Target: 2-amino-4-hydroxy-6-hydroxymethyldihydropteridine pyrophosphokinase, from Planctomycetota: MSAEKTLNTKVEAHEFVAIALGSNMGDRMELLRRALRAIIDQGVLTDIRASKVYETIAVGERAGGHFLNAVVAGRCTLAPQDVLAACMRVEQSLGRNRAREGQGGPRTIDLDVLFYGRREVRESGLILPHPRMFTRVFVLQPLADIAGDLVLPTQKDSVHFLLASLDQRAVGTCVGMLDC

Starting binder, a 67-residue minibinder: SEVEELLRFVQTQPLSKEEIRERHREVIRKLSAVRFGDRESFGLSPEEARLYRRIPDVLIKKWKALQ

Structure prediction before any mutation:
């Protein structure tokens, strides 16, 4: 029928991709910065936007920080599974696997892929948008810094509105900026 | 202007949760269309567009107040 032409290839094969960063042990801020640098150095994301860094305050009488959380996002030309593989390499290079003695070991850094453009991805070991991100203040708060008006697949409301709909007592305290 | 009247309306009038959510969705959808560079789909001046971008924040503030 329409045997006209192959589409021009001027559409770049890139997507806007976001990765959540978390650390609850060691020099947490430095670990987040090294993770961002590794993401850059491995070419996972370019044209990067980085959120503020937030700390969840312990409930009750305990004082001090628990996790530091941030989100980075940018242009990505890797396939979804290659993004996941890169995140796992960054985690490993920063000591995650070596800290997992007996599986209950502490974690120095966690990287989670949050979304991959407007695509719904359902592959082995990878579901995007991340199925638990929409109920996690520690994800939505930093994501709102850099993409608050974004409406992700499966959602009708923006990131900022979803955050506003969650329990505001879980909102973290800004403790700095995430930059290299 | 109509944008100024809308902004004043959402700032000053009591809105139900359903109205807040529906209006927020509408404004966000229209702002996403502007992101594609078609500003004339609104018919707004640059100044009116800047005011229009304030409406989501007002709606979210009202939403939080009803929680």
């Amino acid at each position: 029928m329409s045997a006209e032409k192959t589409l021009n290839t001027k559409v770049e094969a890139h997507e806007f991709v976001a990765i959540a960063l978390g650390s609850n042990m060691g020099d947490r801020m430095e670990l987040l910065r090294r993770a961002l640098r590794a993401i850059i150095d491995q070419g996972v994301l370019t044209d990067i936007r980085a959120s503020k860094v937030y700390e969840t305050i312990a409930v009750g009488e305990r004082a001090g920080g628990h996790f530091l959380n941030a989100v980075v996002a940018g242009r990505c030309t890797l396939a979804p599974q290659d993004v996941l593989a890169a995140c796992m390499r960054v985690e490993q290079s920063l000591g995650r696997n070596r800290a997992r003695e007996g599986q209950g070991g502490p974690r120095t850094i966690d990287l989670d892929v949050l979304f991959y453009g407007r695509r719904e991805v359902r592959e082995s070991g990878l579901i995007l948008p991340h199925p638990r991100m929409f109920t996690r203040v520690f994800v939505l708060q930093p994501l709102a810094d850099i993409a608050g008006d974004l409406v992700l697949p499966t959602q009708k409301d923006s990131v900022h509105f979803l955050l506003a709909s969650l329990d505001q007592r879980a909102v973290g305290t800004c403790v700095g900026m995430l930059d290299c | 202007s109509e944008v100024e009247e809308l902004l004043r309306f959402v700032q000053t009038q009591p809105l139900s949760k359903e109205e807040i959510r529906e209006r927020h969705r509408e404004v966000i959808r229209k702002l996403s269309a502007v992101r594609f560079g078609d500003r004339e789909s609104f018919g707004l001046s640059p100044e009116e567009a800047r005011l229009y971008r304030r409406i989501p924040d007002v709606l979210i503030k009202k939403w939080k107040a009803l929680q």

Nobody has measured binding here; the structures and the effects of every mutation described below are computed by a structure prediction model.

### Variant 1: I60M

I60M, a single mutation in helix 3 of the binder, strongly underperforms the starting design in silico, so the starting design remains the parent sequence. In the parent, the binder's Ile60 packs against His160, Phe161 and Ala164 on a helix of the target. With Met60 the model no longer settles on a trustworthy pose, and the new contacts cannot be read. Both side chains are nonpolar, so polarity is not the issue; methionine's longer, more flexible chain may fit this surface less well than branched isoleucine.

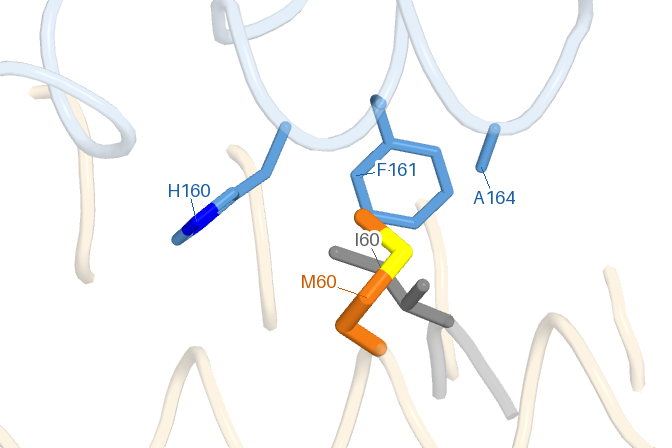
I60M on the binder, with the old side chain in gray, the new one in orange, and the target's His160, Phe161 and Ala164 in blue. In every panel, a dashed line is a polar contact in that particular model; the text follows the consensus of the predictions, so the two can differ.

### Variant 2: I28W, I60T, K64L

This variant combines I28W in helix 2 with I60T and K64L in helix 3. Predicted binding is greatly reduced, and the parent sequence stands. Before the change, the binder's Ile28 packs on the target's Asp149, Ile60 on His160, Phe161 and Ala164, and Lys64 on Ala164. Afterwards no reliable pose remains from which to read contacts. Threonine is smaller and more polar than isoleucine, which may weaken the nonpolar contact at position 60, but the three mutations cannot be separated.

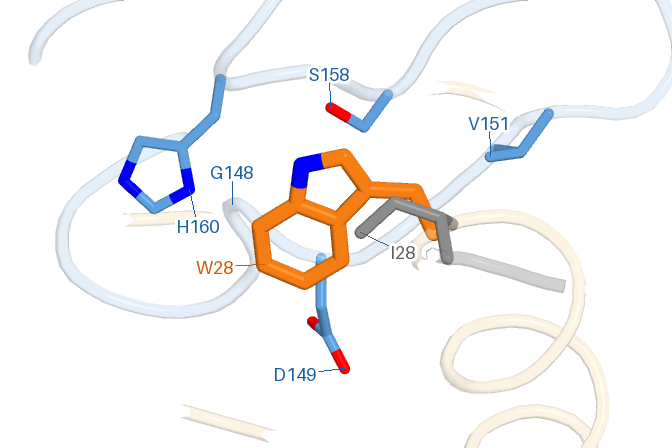
I28W on the binder, near the target's Gly148, Asp149, Val151, Ser158 and His160.

### Variant 3: R21N, I28R, R35F

Three helix 2 mutations come together: R21N, I28R and R35F. The variant underperforms by a wide margin in silico and is not carried forward. In the parent, the binder's Arg21 forms a salt bridge with the target's Asp157 and packs on Phe161, Ile28 packs on Asp149, and Arg35 has no steady target contact. The predicted pose is too uncertain to show what replaces them. Asparagine carries no charge, so R21N would remove the ionic partner of Asp157; that is a plausible part of the loss, not an isolated cause.

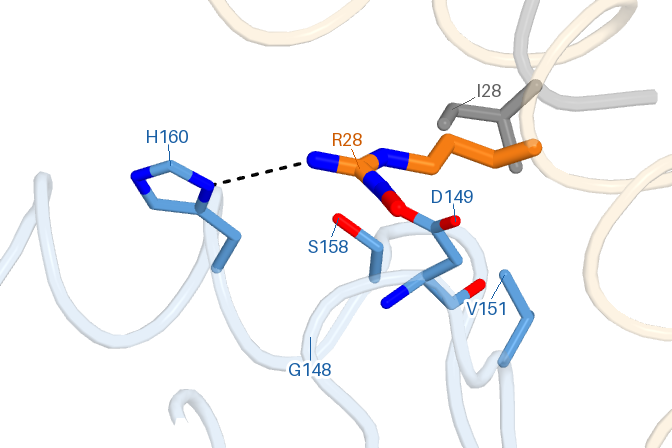
I28R on the binder, near the target's Gly148, Asp149, Val151, Ser158 and His160.

### Variant 4: H24F, I28F, Q67D

H24F and I28F put two phenylalanines in helix 2, while Q67D adds an acidic residue in the loop at the end of the chain. Predicted binding falls steeply, and the parent sequence is kept. There, the binder's His24 packs on the target's Phe161, Ile28 packs on Asp149, and Gln67 makes only light contact with Ala164 and Ser165. The model offers no dependable pose for the new side chains. Bulky, nonpolar phenylalanine may be a poor partner for charged Asp149, though the combination leaves this unproven.

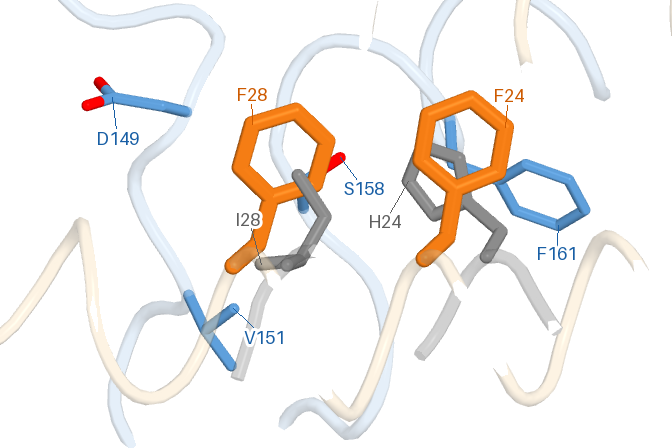
H24F and I28F on the binder, near the target's Asp149, Val151, Ser158 and Phe161.

### Variant 5: E18A, I28S, P56A

E18A and I28S fall in helix 2 and P56A in helix 3. Together they outperform the parent in silico, and all three are carried forward. Positions 18 and 56 have no steady target contact before or after. At position 28, isoleucine's packing on the target's Asp149 gives way to light serine contacts with Asp149, Val151 and Ser158. Nearby, the binder's Leu31 now packs on Asp149, while Ser32 packs on Leu150 and hydrogen-bonds to the backbone of Val151. A smaller, polar residue at position 28 may let its neighbors approach, but the gain belongs to the set.

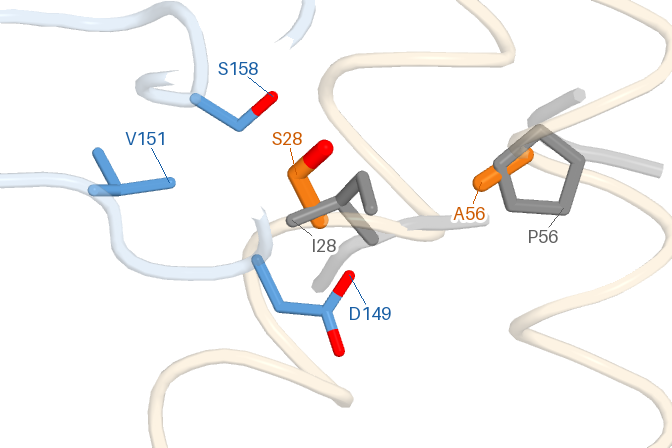
I28S and P56A on the binder, with the target's Asp149, Val151 and Ser158.

### Variant 6: I60M

I60M is tested again, now in the improved parent sequence. It underperforms there too, and Ile60 is retained. This time the pose can be read: Met60 packs on the target's His160 and Phe161, just as Ile60 does. The differences lie elsewhere. The binder's Ser32 loses its packing on Leu150 and Val151 but gains a hydrogen bond to the backbone of Asp149, and Phe36 gains packing on Phe16. These mixed changes do not clearly explain the loss, although the flexibility of methionine remains a possible factor.

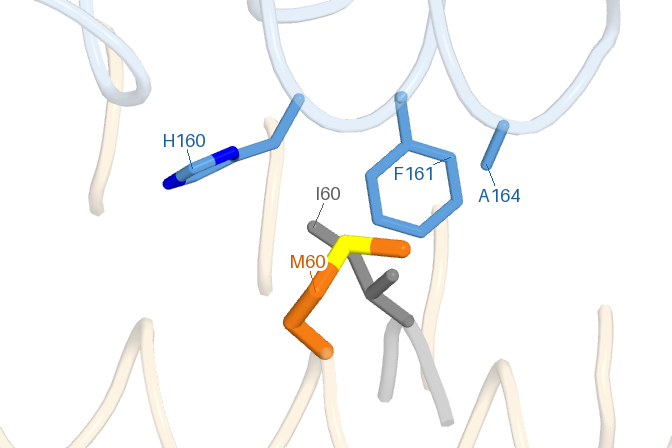
I60M on the binder in the newer parent, with the target's His160, Phe161 and Ala164.

### Variant 7: D38Y

D38Y replaces an acidic loop residue with an aromatic one. Predicted binding is essentially unchanged, and the mutation is not adopted. The binder's Asp38 forms a salt bridge with the target's Arg118. Tyr38 gives that up, packing instead on Phe16, Arg49, Gly74 and Arg75 and hydrogen-bonding to the backbone of Asp47. Meanwhile, the binder's Arg35 loses its packing on Leu150 and its hydrogen bond to the backbone of Ile146. New aromatic contacts may roughly offset the lost charge pair and the losses at Arg35.

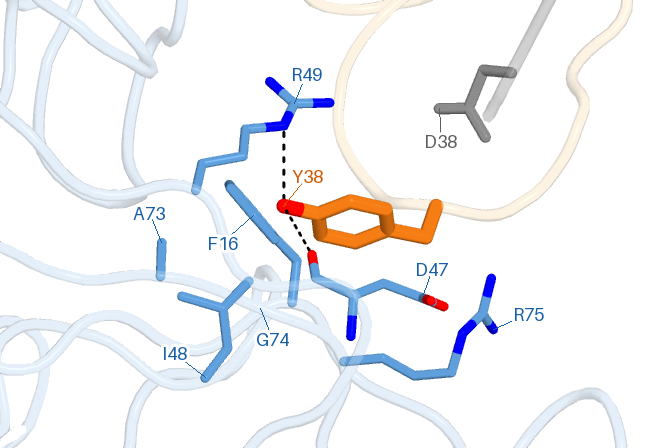
D38Y on the binder, with the old binder laid onto the new pose and the target's Phe16, Asp47, Ile48, Arg49, Ala73, Gly74 and Arg75.

### Variant 8: S28G

S28G removes the side chain at position 28 in helix 2. The variant underperforms in silico, and Ser28 stays. Contact at this position is slight either way: Ser28 touches the target's Asp149, Val151 and Ser158, and Gly28 touches Asp149, Leu150 and Val151. Around it, the binder's His24 gains a hydrogen bond to Ser158 and Phe36 gains packing on Phe16 and Leu152, but Ser32 loses its packing on Leu150 and Val151, and Arg35 its hydrogen bond to the backbone of Ile146. Glycine makes helices more flexible, which may be what disturbs these neighbors.

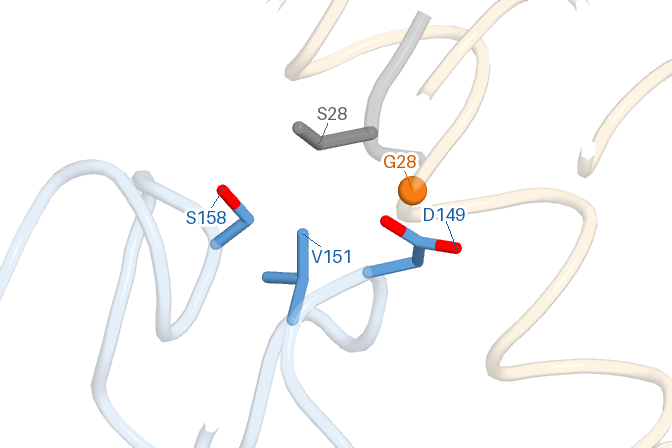
S28G on the binder, with the target's Asp149, Val151 and Ser158.

### Variant 9: R39P

R39P changes a loop residue of the binder to proline. It outperforms the parent in silico and is carried forward. Neither Arg39 nor Pro39 has a steady contact with the target, so any benefit must be indirect. Elsewhere on the binder, Arg25 gains packing on the target's Asp157 and Arg53 gains packing on Asp149, while Phe36 loses its contact with Gly117. Proline restricts the backbone, and a stiffer loop may help hold the helices in place.

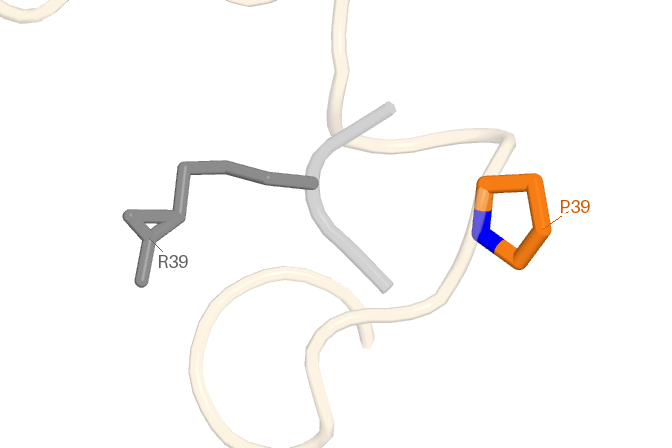
R39P on the binder, with the old binder laid onto the new pose; no target residue lies close enough to be drawn.

### Variant 10: R35F, A49I, K61E

R35F lies in helix 2, with A49I and K61E in helix 3. Predicted binding is improved, and all three mutations join the parent sequence. Positions 49 and 61 have no steady target contact in either version. At position 35, arginine packs on the target's Phe16 and Leu150; phenylalanine keeps both contacts and adds Arg49. An aromatic side chain is a natural match for nonpolar Phe16 and Leu150, which may contribute, but no variant here separates R35F from its two companions.

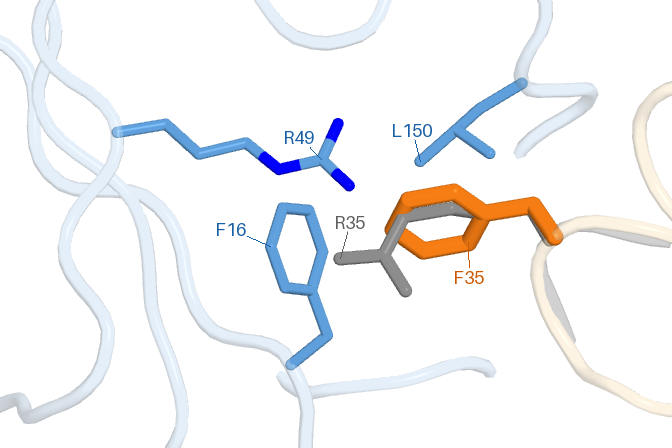
R35F on the binder, with the target's Phe16, Arg49 and Leu150.

### Variant 11: F35R, F36R, W63Y

F35R and F36R place two arginines in helix 2, and W63Y alters helix 3. The variant underperforms severely in silico and is set aside. The binder's Arg35 gains a salt bridge with the target's Asp149 but gives up the packing of Phe35 on Phe16, Arg49 and Leu150. Phe36 packs on Arg118 and Leu150, whereas Arg36 sits near Arg118 with the same charge. Tyr63 still packs on Phe161 and Ala164 but lacks tryptophan's hydrogen bond to Ser165. The binder's Ser32 also loses its contacts with Leu150 and Val151. Repulsion between Arg36 and Arg118 is a likely contributor.

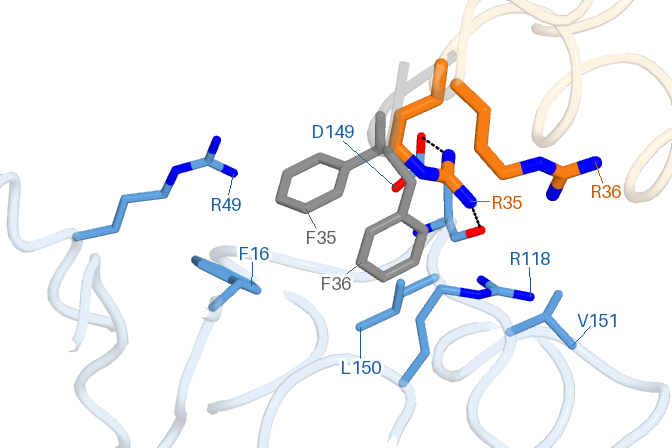
F35R and F36R on the binder, near the target's Phe16, Arg49, Arg118, Asp149, Leu150 and Val151.

### Variant 12: H24L, F35I, K64Q

This variant joins H24L and F35I in helix 2 with K64Q in helix 3. Predicted binding is reduced, and none of the three is kept. Much of the contact map survives: Leu24 packs on the target's Phe161 as His24 does, and Gln64 packs on Ala164 as Lys64 does. Ile35 holds Phe16 and Leu150 but exchanges Arg49 for Asp149. The binder's Trp63 loses its packing on Ala164. Isoleucine lacks the flat aromatic ring of phenylalanine, which may matter beside Phe16, though the other two mutations could also be responsible.

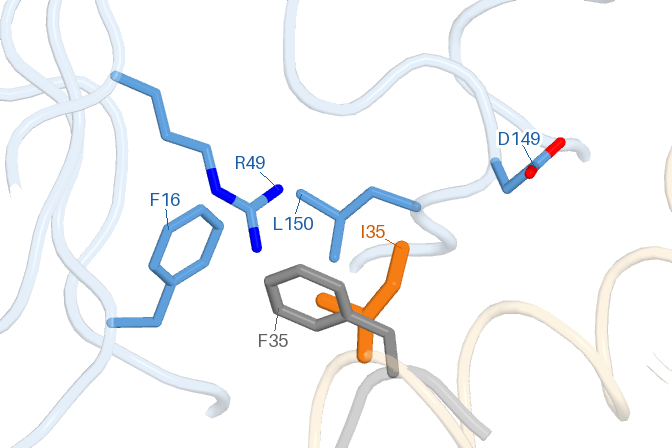
F35I on the binder, with the target's Phe16, Arg49, Asp149 and Leu150.

### Variant 13: L31E, F35E, D38E

Three acidic residues enter together: L31E and F35E in helix 2, and D38E in the loop. The variant performs far worse than the parent in silico, and the parent remains. The binder's Glu31 brings a negative charge close to the target's Asp149, where Leu31 packs without charge. Glu35 gains salt bridges with Arg49 and Arg75, and Glu38 preserves the one with Arg118. Even so, the predicted pose shifts, and the binder's Ser32 loses its packing on Leu150 and Val151. Repulsion between Glu31 and Asp149 may outweigh the new charge pairs.

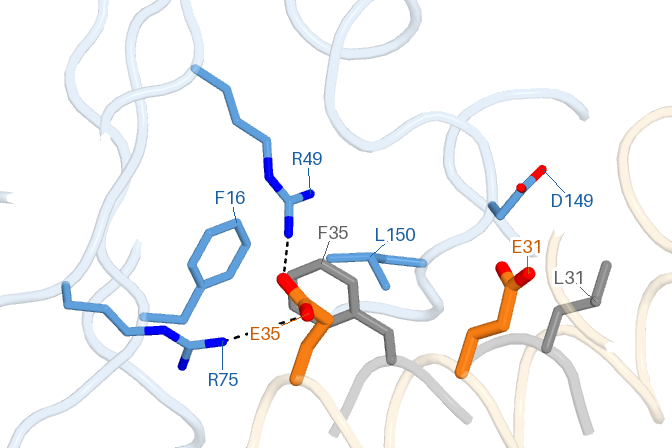
L31E and F35E on the binder, with the target's Phe16, Arg49, Arg75, Asp149 and Leu150.

### Variant 14: R25L

R25L is a single mutation in helix 2. Predicted binding drops dramatically, and Arg25 is retained. In the parent, the binder's Arg25 packs on the target's Lys156 and Asp157 and forms a salt bridge with Asp157, despite the like charge of Lys156 nearby. Leu25 packs only on Lys156. The binder's His24 gains contacts with Ser158, but these do not rescue the variant. Because nothing else is mutated, the loss can be assigned to this position, and the missing charge pair with Asp157 is the likeliest reason.

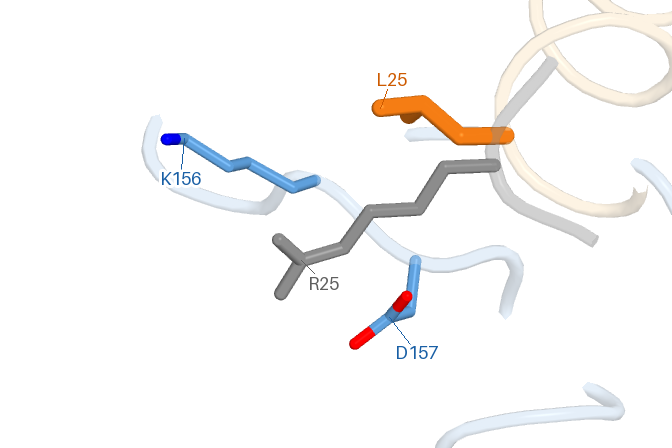
R25L on the binder, with the target's Lys156 and Asp157.

### Variant 15: R25H, L31S, R53S

R25H and L31S in helix 2 are combined with R53S in helix 3. The variant underperforms in silico, and the parent is unchanged. The binder's His25 still packs on the target's Lys156 and Asp157, with a hydrogen bond to Asp157 in place of the salt bridge. Ser31 keeps contact with Asp149. Ser53 hydrogen-bonds to Asp149 but loses arginine's salt bridge to it and its hydrogen bond to His160. Weaker charge pairing with Asp157 and Asp149 could account for the result, with the share of each mutation unknown.

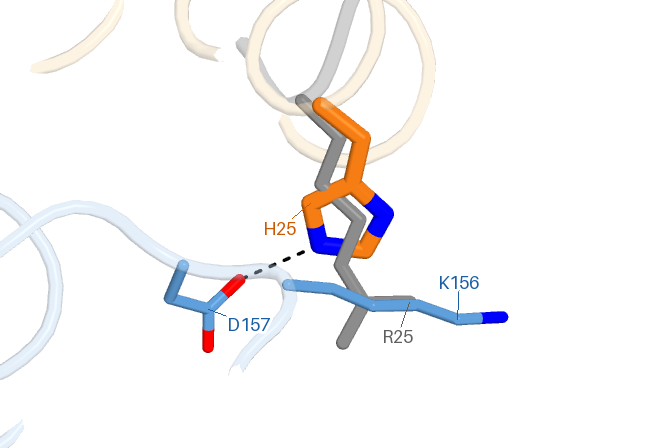
R25H on the binder, with the target's Lys156 and Asp157.

### Variant 16: R21W, S32I, I60R

R21W and S32I alter helix 2, and I60R alters helix 3. In silico this variant is far inferior to the parent, which is kept. The parent's Arg21 pairs with the target's Asp157 and packs on Phe161; Ser32 packs on Leu150 and Val151 and hydrogen-bonds to the backbone of Val151; Ile60 packs on His160 and Phe161. The model finds no convincing pose for the replacements. Isoleucine cannot make the side-chain hydrogen bond of Ser32, one possible cost among three.

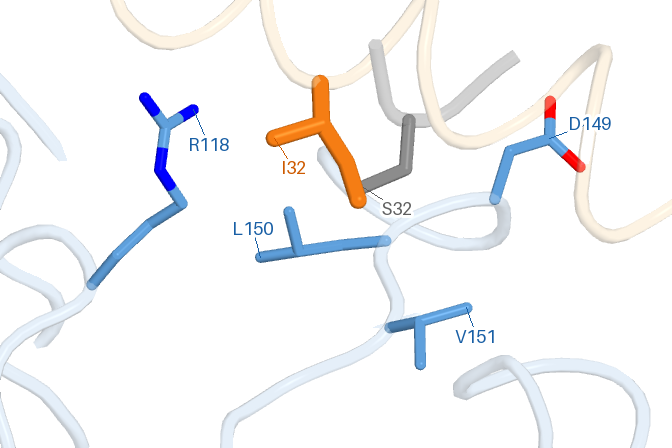
S32I on the binder, near the target's Arg118, Asp149, Leu150 and Val151.

### Variant 17: F35R, I49A, W63Y

F35R in helix 2 is paired with I49A and W63Y in helix 3. Predicted binding is reduced, and the parent sequence holds. The binder's Arg35 keeps its packing on the target's Leu150, loses Phe16, and sits close to Arg49 with the same charge. Tyr63 packs on Phe161, Ala164 and Ser165 but lacks tryptophan's hydrogen bond to Ser165. Position 49 touches nothing on the target in either form. Like charges at Arg35 and Arg49 may contribute, but the three effects remain entangled.

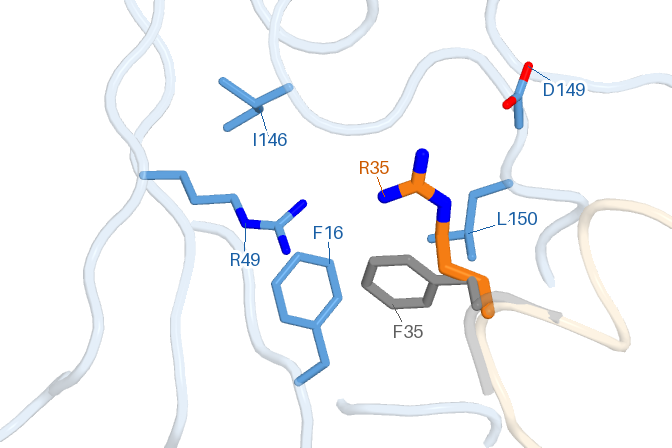
F35R on the binder, with the target's Phe16, Arg49, Ile146, Asp149 and Leu150.

### Variant 18: R25E, L31F, I60V

R25E and L31F fall in helix 2 and I60V in helix 3. The variant underperforms drastically in silico and is not adopted. Phe31 still packs on the target's Asp149, and Val60 on His160 and Phe161, as their predecessors do. The binder's Glu25, however, has no steady target contact, and Arg21 and Ser32 also lose contacts. Glutamate reverses the charge that pairs with Asp157, so R25E is a likely contributor, consistent with the loss from R25L alone.

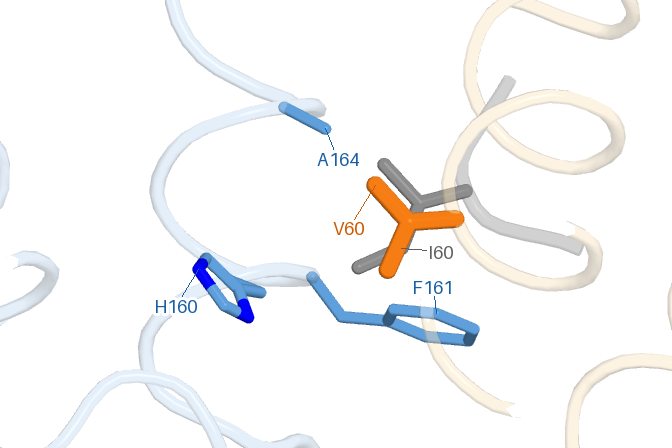
I60V on the binder, with the target's His160, Phe161 and Ala164.

### The best design

The best design overall is the parent sequence established by variant 10. It carries E18A, I28S, R35F, R39P, A49I, P56A and K61E, and it outperforms the starting design by a wide margin in silico.

Best binder: SEVEELLRFVQTQPLSKAEIRERHREVSRKLSAVFFGDPESFGLSPEEIRLYRRIADVLIEKWKALQ

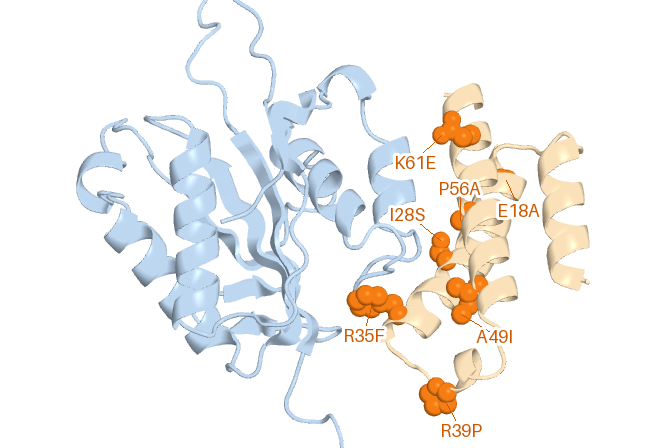
The whole complex, with the target in pale blue, the binder in pale orange, and side chains that differ from the start shown as orange spheres.

### What this target wants from a binder

The predictions favor a binder that answers the target's acidic residues with positive charge. Arg25, facing Asp157, is the best-supported position: leucine alone is very costly, and histidine and glutamate appear only in losing combinations. Arg21 also pairs with Asp157, and Arg53 with Asp149; both are worth keeping, though their replacements were never tested alone.

Against the target's helix, the predictions favor isoleucine at position 60. Methionine alone loses in two different parents, and threonine, arginine and valine occur only in losing sets. Trp63 packs beside it and hydrogen-bonds to Ser165; both variants with tyrosine there lose, always with other mutations present.

Near Phe16 and Leu150, an aromatic residue at position 35 looks favorable. Phenylalanine arrives in a winning set, but it also appears in an early losing one, so it is not sufficient by itself. Phe36 is best left nonpolar beside Arg118, on the evidence of one combined variant. Asp38 pairs with Arg118, yet tyrosine there performs about equally, so this position seems tolerant.

Where helix 2 passes Asp149 and Val151, the predictions favor small, polar serines at positions 28 and 32. Glycine at 28 is worse than serine, and large residues there appear only in losing combinations. Leucine at 31 avoids placing a negative charge near Asp149.

Finally, residues away from the interface can matter: R39P improves the prediction without touching the target. What to avoid, then, is acid facing Asp149 or Asp157, extra positive charge near Arg49 or Arg118, and the assumption that a new contact must be a gain.